# Refining a minibinder against a Chloroflexota cupin

The target is a cupin, or possibly one domain of it, from an unclassified Chloroflexota bacterium: MSRPELEARLRSEGLDAGAWSNGPGDRYAAHLHGYDKVLVCTAGSIRFGLPEHGGSAVLAVGDRLDLPAGTTHDAVVGPAGVTCLEADLPAGRLAELCRRVAGEW

The starting design is a 74-residue minibinder: DSERYLRRFRELLEEAREAHARGASREEVKEIKREFNELFEEFNEEHDPDEYRKHLDFFDGMHKELHKLFGIFP

Structure prediction before any mutation:
């Protein structure tokens, strides 16, 4: 559940993650990437809107999002801000768009 | 058509690089985020995702750089 433990879990999968933080209520307009991303929240929270999938993925501490290339998303940072670990991968490495709850991955 | 948006994105990216090089304040970074958000919203209103995909190498490079500079646009 700590950031070092989450970093170690990602490293055990061969994922080399960097960290970033954003302030409360920060927003990002919808966009997409041509590469796969794995995101893990280590502090605060963030909501990723998934307009082409009719829903959203809220990440709290320890939650993970597998975001395949080409997935349109927007973002709203939670009221306490957010810190995430992010690993970028070549397209096709993630099997599916998937939110994984803390403790279940 | 979409090429005029790419010029605008390049201009904003250059602004972001310069701001980072001079040690942009939190308020400057907020304004940069706002400008990018507005431009993405305009692009998205005028184009479908297939048009975005035509320029994917550009957008991927821009997103990676913005992430590196300020940790923005995850």
């Amino acid at each position: 559940m700590s950031r070092p433990e989450l970093e170690a879990r990602l490293r055990s999968e061969g994922l080399d993650a960097g960290a970033w933080s954003n302030g409360p209520g920060d927003r990002y307009a919808a966009h997409l990437h041509g590469y796969d991303k794995v995101l893990v929240c280590t502090a605060g929270s963030i909501r990723f809107g998934l307009p082409e999938h009719g829903g959203s993925a809220v990440l709290a501490v320890g939650d993970r999002l597998d975001l395949p290339a080409g997935t349109t998303h927007d973002a709203v940072v939670g009221p306490a801000g957010v810190t995430c670990l992010e690993a970028d991968l070549p397209a096709g490495r993630l099997a599916e768009l998937c939110r994984r709850v803390a403790g279940e991955w | 058509d979409s090429e005029r948006y790419l010029r605008r994105f390049r201009e904003l990216l250059e602004e972001a690089r310069e701001a980072h090089a001079r040690g942009a304040s939190r308020e400057e970074v907020k304004e940069i985020k706002r400008e990018f958000n507005e431009l993405f919203e305009e692009f998205n209103e005028e184009h479908d995702p297939d048009e975005y995909r035509k320029h994917l190498d550009f957008f991927d490079g821009m997103h990676k750089e913005l992430h590196k500079l300020f940790g923005i646009f995850p």

The site centres on the target's strands and loops from Trp20 to Tyr35. The binder's helix 2 lies along target Asp26 to Ala30, helix 3 follows the target loop from His31 to Tyr35, and the C-terminal tail rests against target Trp20 and Tyr28.

All structures and binding outcomes here are computed, not measured. Each variant is made from and compared with the incumbent, the best design so far, and changes are always to the binder.

## 1. Asp60Ile and Ile72Tyr

With Asp60Ile in helix 3 and Ile72Tyr in the tail, computed binding goes down sharply. Asp60 normally hydrogen-bonds to the backbone of target Gly34, and Ile72 touches target Tyr28. An isoleucine side chain cannot make that bond, but the variant's modelled placement is too uncertain to establish a cause.

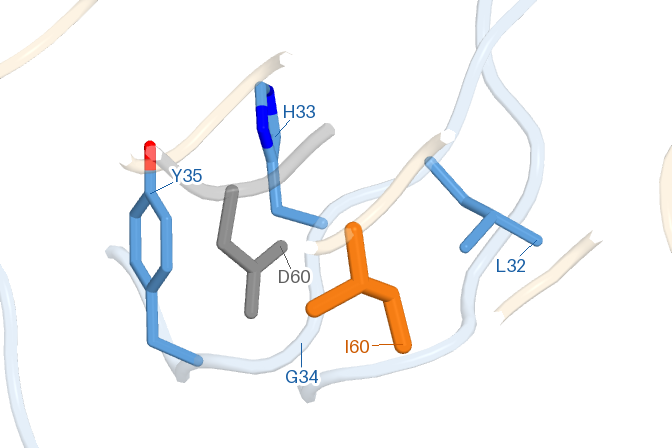
Asp60Ile beside target Gly34 and Tyr35, with the old side chain gray, the new one orange and target residues blue. Dashes in these pictures mark polar contacts in a single prediction; a bond that most other predictions lack is treated as absent in the text.

## 2. Tyr52Phe and Pro74Gly

Pairing Tyr52Phe in helix 3 with Pro74Gly at the C-terminus is expected to hurt. Phenylalanine still covers target His31 and Leu32 but lacks the hydroxyl that bonds to the Leu32 backbone. Glycine gives up proline's contact with target Trp20 and Tyr28. Either loss could be responsible.

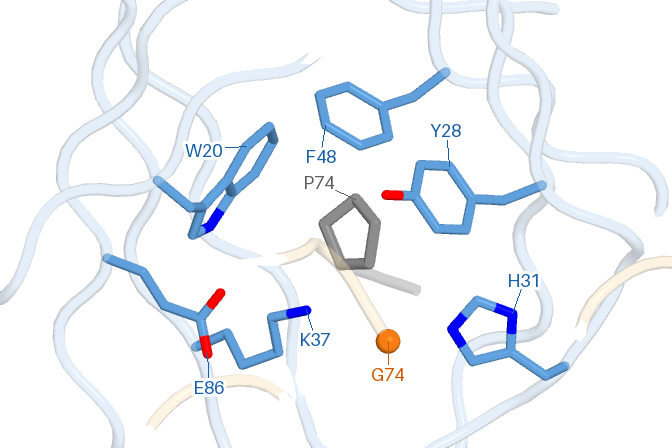
Pro74Gly near target Trp20, Tyr28 and His31.

## 3. Leu56Pro and Phe73Asp

The variant with Leu56Pro in helix 3 and Phe73Asp in the tail ranks lower. Proline loses leucine's contact with target Gly34 and may distort the helix, since binder Tyr52 also loses its hydrogen bond. Asp73 trades contact with target Tyr28 for a salt bridge to target Lys37, but the target's nearby Glu86 and Asp88 probably repel it.

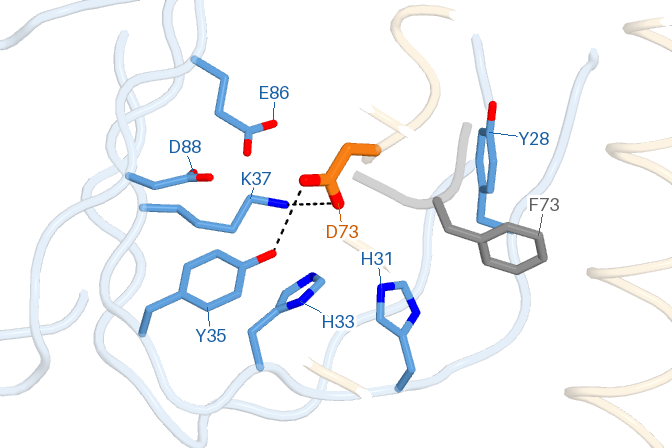
Phe73Asp among target Tyr28, Lys37, Glu86 and Asp88.

## 4. Tyr52Leu and Phe73Ile

When Tyr52Leu accompanies Phe73Ile, predicted affinity falls. Leucine preserves the nonpolar contacts but not the bond to target Leu32. Ile73 reaches target Trp20 and Asn22 as well as Tyr28, while binder Lys33 loses its salt bridge to target Asp26. The wider contact apparently fails to offset the losses.

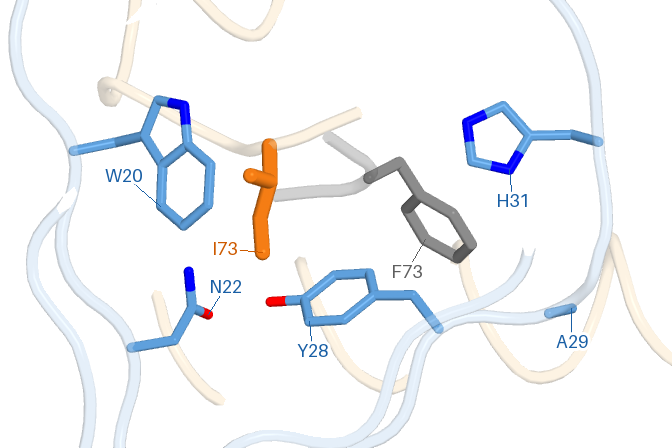
Phe73Ile beside target Trp20, Asn22 and Tyr28.

## 5. Pro74Ala

Pro74Ala alone leaves computed binding about the same. Alanine keeps contact with target Trp20 but leaves Tyr28, and its backbone exchanges a bond to target His31 for one to Lys37. These shifts seem to balance, and the starting design remains the incumbent.

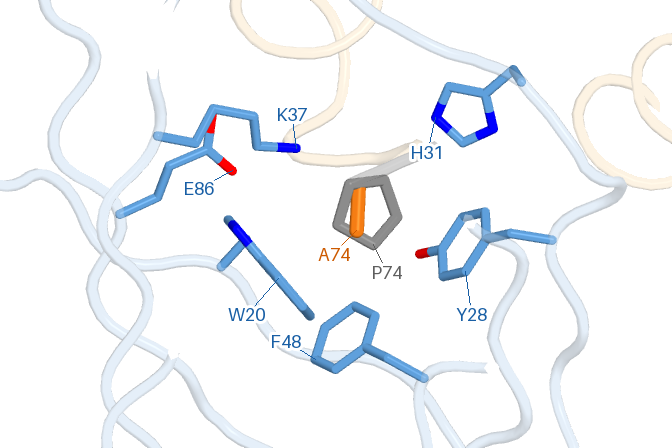
Pro74Ala near target Trp20, Tyr28, His31 and Lys37.

## 6. Phe40Leu and Phe73Ser

Phe40Leu in helix 2, together with Phe73Ser, has a positive predicted effect. Leu40 settles against target Ala29 and His31, which phenylalanine only grazes. Ser73 leaves target Tyr28 for Trp20 and hydrogen-bonds to target Glu86 and, through its own backbone, Lys37. A small neutral residue may suit this charged spot better than aspartate, though neither change is tested alone. Both enter the new incumbent.

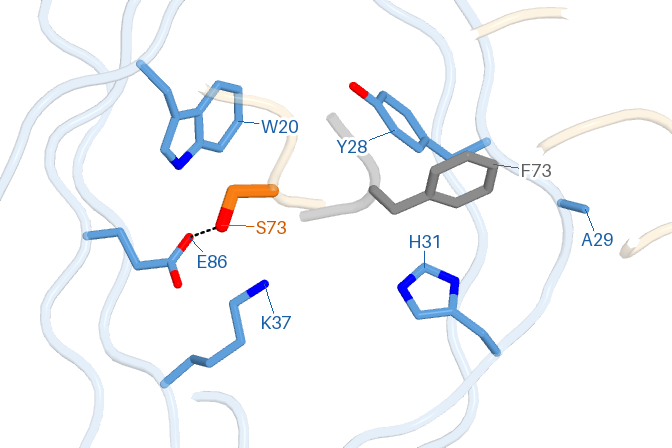
Phe73Ser among target Trp20, Tyr28, Lys37 and Glu86.

## 7. Arg53Lys and Asp60Ala

Two helix 3 changes, Arg53Lys and Asp60Ala, send predicted affinity steeply down. Lysine stays against target Leu32 but loses arginine's salt bridge to target Glu52. Alanine cannot bond to target Gly34, and binder Leu56 and Lys64 also lose contacts along that loop. This suggests that Asp60 holds its neighbours against the target.

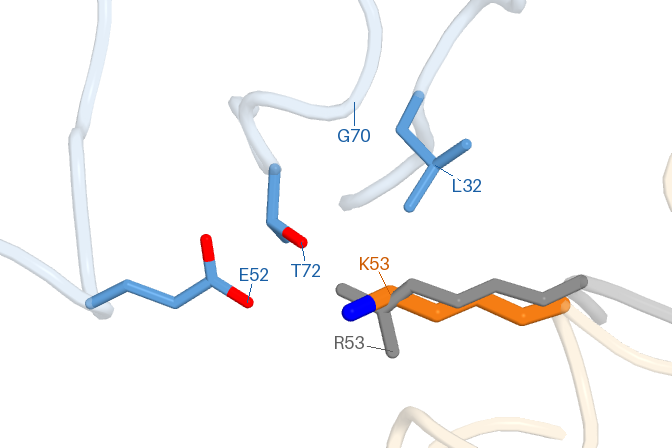
Arg53Lys near target Leu32 and Glu52.

## 8. Glu41Asp and Pro74Gln

Combining Glu41Asp in helix 2 with Pro74Gln leaves the ranking essentially unchanged, so neither is kept. The shorter acid still pairs with target Arg27. Gln74 leans on target His31 instead of Trp20 and retains proline's backbone hydrogen bonds. The preserved polar contacts may explain the tie.

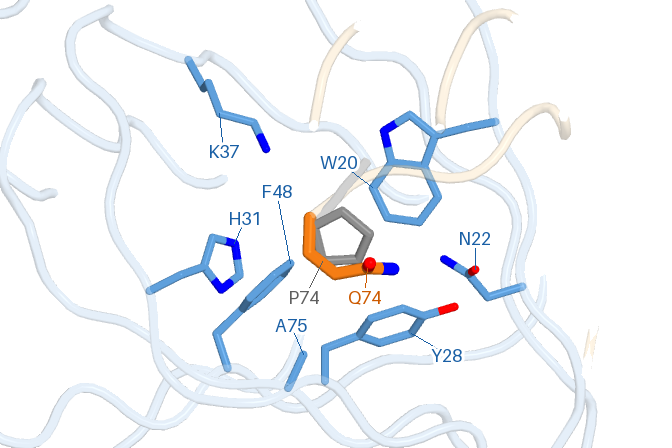
Pro74Gln beside target Trp20, Tyr28 and His31.

## 9. Leu56Glu and Lys64Asn

Leu56Glu and Lys64Asn, both in helix 3, are expected to hurt badly. In the incumbent, Leu56 covers target Leu32, His33 and Gly34, and Lys64 lies against target Tyr35. The replacements hardly reach the loop, which probably favors the larger hydrocarbon surfaces of leucine and lysine.

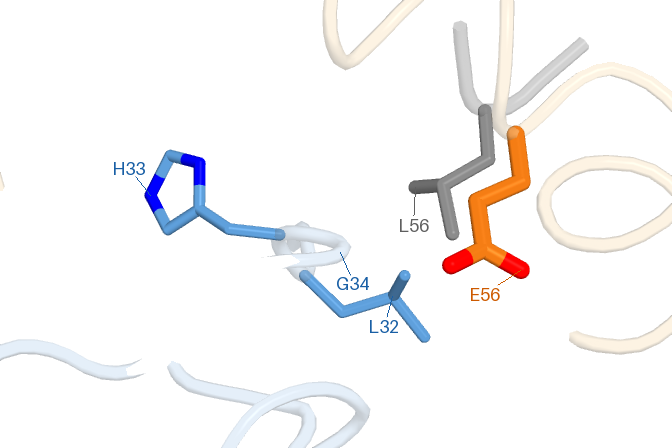
Leu56Glu beside target Leu32, His33 and Gly34.

## 10. Asn37Tyr and Lys64Met

With Asn37Tyr in helix 2 and Lys64Met, the design ranks lower. Methionine maintains contact with target Tyr35. Tyr37 still touches target Tyr28 and Ala29 but loses asparagine's bond to the Ala29 backbone, and binder Glu41 parts from target Arg27. The bulky ring is therefore the likelier cause.

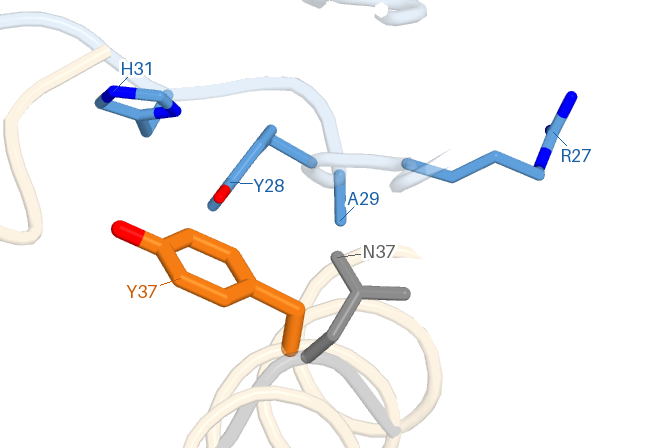
Asn37Tyr near target Arg27, Tyr28 and Ala29.

## 11. Arg7Ala

The predicted effect of Arg7Ala in helix 1 is neutral. Neither side chain makes lasting contact with the target, which plausibly explains the result. The incumbent keeps its arginine.

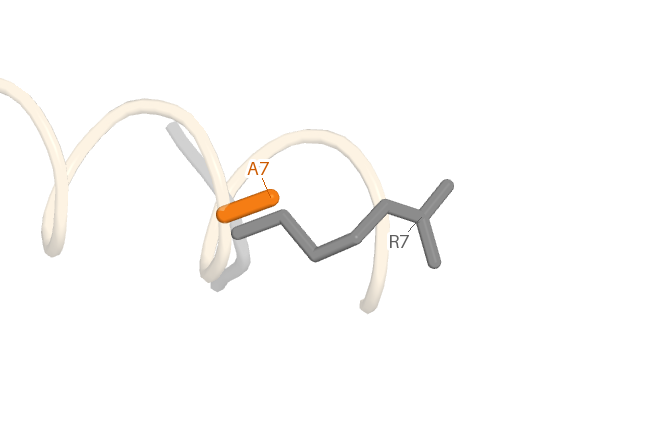
Arg7Ala, with no target residue near enough to be drawn.

## 12. Lys33Glu and Asp60Glu

Lys33Glu in helix 2 plus Asp60Glu has a strongly negative predicted effect. Lys33 hydrogen-bonds to target Asn22 and pairs with target Asp26, whereas Glu33 confronts that aspartate with a like charge. Glu60 keeps the contacts with target Gly34 and Tyr35. Repulsion is the more visible explanation, but a cost from the longer acid at position 60 cannot be excluded.

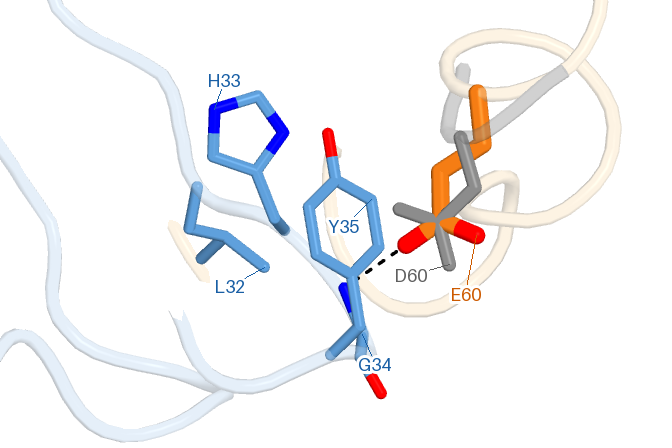
Asp60Glu beside target Gly34 and Tyr35.

## 13. Tyr52Phe and Arg53His

After Tyr52Phe and Arg53His, computed binding goes down. Both residues still touch target Leu32, but Phe52 lacks the bond to its backbone and His53 lacks the salt bridge to target Glu52. Packing alone seems a poor substitute for these polar links.

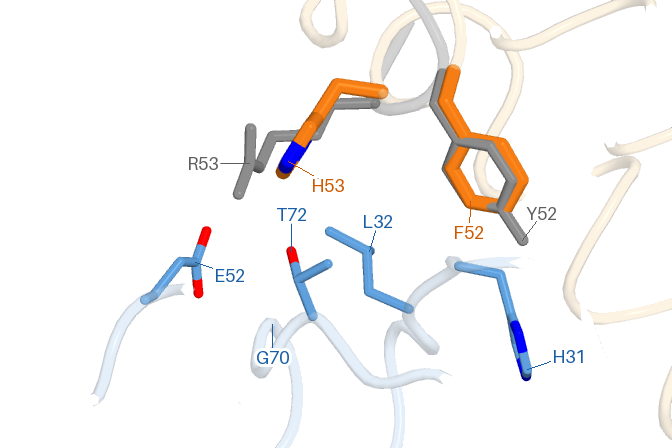
Tyr52Phe and Arg53His near target His31, Leu32 and Glu52.

## 14. Leu40Ile and Glu41His

The neighbouring changes Leu40Ile and Glu41His lower predicted affinity. Isoleucine, which branches closer to the backbone, keeps contact with target Ala29 but not His31. Histidine forfeits the salt bridge to target Arg27, and binder Tyr52 loses its hydrogen bond. Any of these losses may contribute.

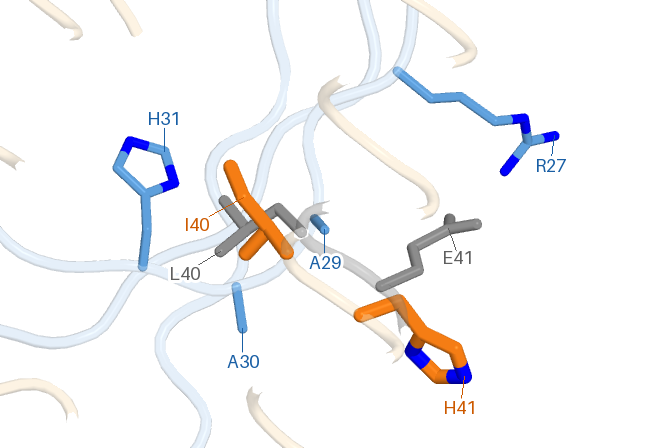
Leu40Ile and Glu41His beside target Arg27, Ala29 and His31.

## 15. Pro74Ala

Pro74Ala, now made alongside the incumbent's Leu40 and Ser73, ranks higher and is carried forward. Alanine stays on target Tyr28 and keeps backbone bonds to target Lys37 and His73, giving up proline's other contacts. Elsewhere, binder His67, Gly71 and Ser73 gain hydrogen bonds to target Ala19, Ser21 and Asn22, respectively, although Ser73 releases target Glu86.

Removing the rigid proline may let the tail align with this target strand. The same change is neutral in variant 5, so its value appears to depend on the surrounding residues.

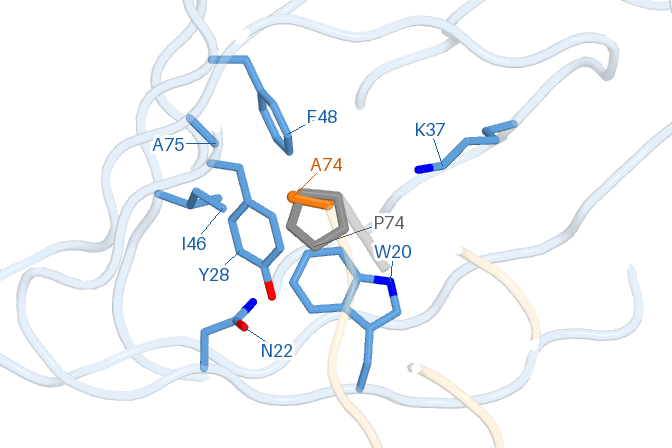
Pro74Ala near target Trp20, Asn22, Tyr28 and Lys37.

## 16. Lys33Gln and Asn37Gln

With Lys33Gln and Asn37Gln, predicted affinity rises, and both changes are kept. Gln33 gives up lysine's links to target Asn22 and Asp26 and bonds to the backbone of target Arg27. Binder Lys30 takes over the Asp26 salt bridge and also bonds to the backbone of target Pro24. Gln37 preserves the bond to target Ala29. The benefit may come from recruiting Lys30 without the repulsion of variant 12, though the two changes cannot be separated.

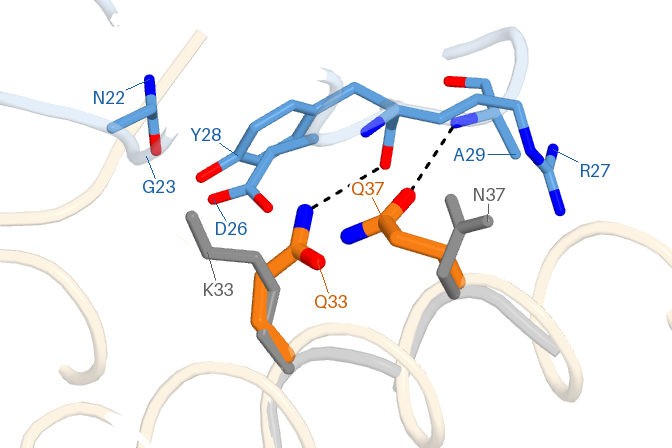
Lys33Gln and Asn37Gln beside target Asp26, Arg27, Tyr28 and Ala29.

## What this target wants from a binder

Variant 16 is the best design overall and ranks far above the start. It carries Lys33Gln, Asn37Gln, Phe40Leu, Phe73Ser and Pro74Ala: DSERYLRRFRELLEEAREAHARGASREEVKEIQREFQELLEEFNEEHDPDEYRKHLDFFDGMHKELHKLFGISA

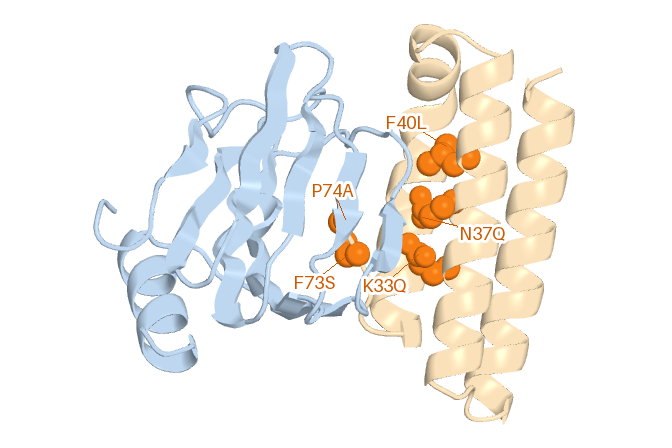
The final complex, with the target pale blue, the binder pale orange and side chains that differ from the start as orange spheres.

The predictions favor hydrogen bonds to the target's exposed backbone, supported by close packing, although most of the evidence comes from paired changes. On helix 3, binder Tyr52 and Asp60 supply those bonds, Leu56 and Lys64 supply hydrocarbon surface, and Arg53 pairs with target Glu52. On helix 2, the favored pattern is lysine at 30, glutamines at 33 and 37, leucine at 40 and an acid at 41. In the tail, small Ser73 and Ala74 go with backbone pairing along the target strand.

The predictions disfavor acids facing target Asp26 or Glu86 and Asp88, proline or glutamate at binder position 56, a bulky ring at 37 and loss of the Tyr52 hydroxyl. Binder Asp60 is best left alone, since every variant that replaces it ranks far lower.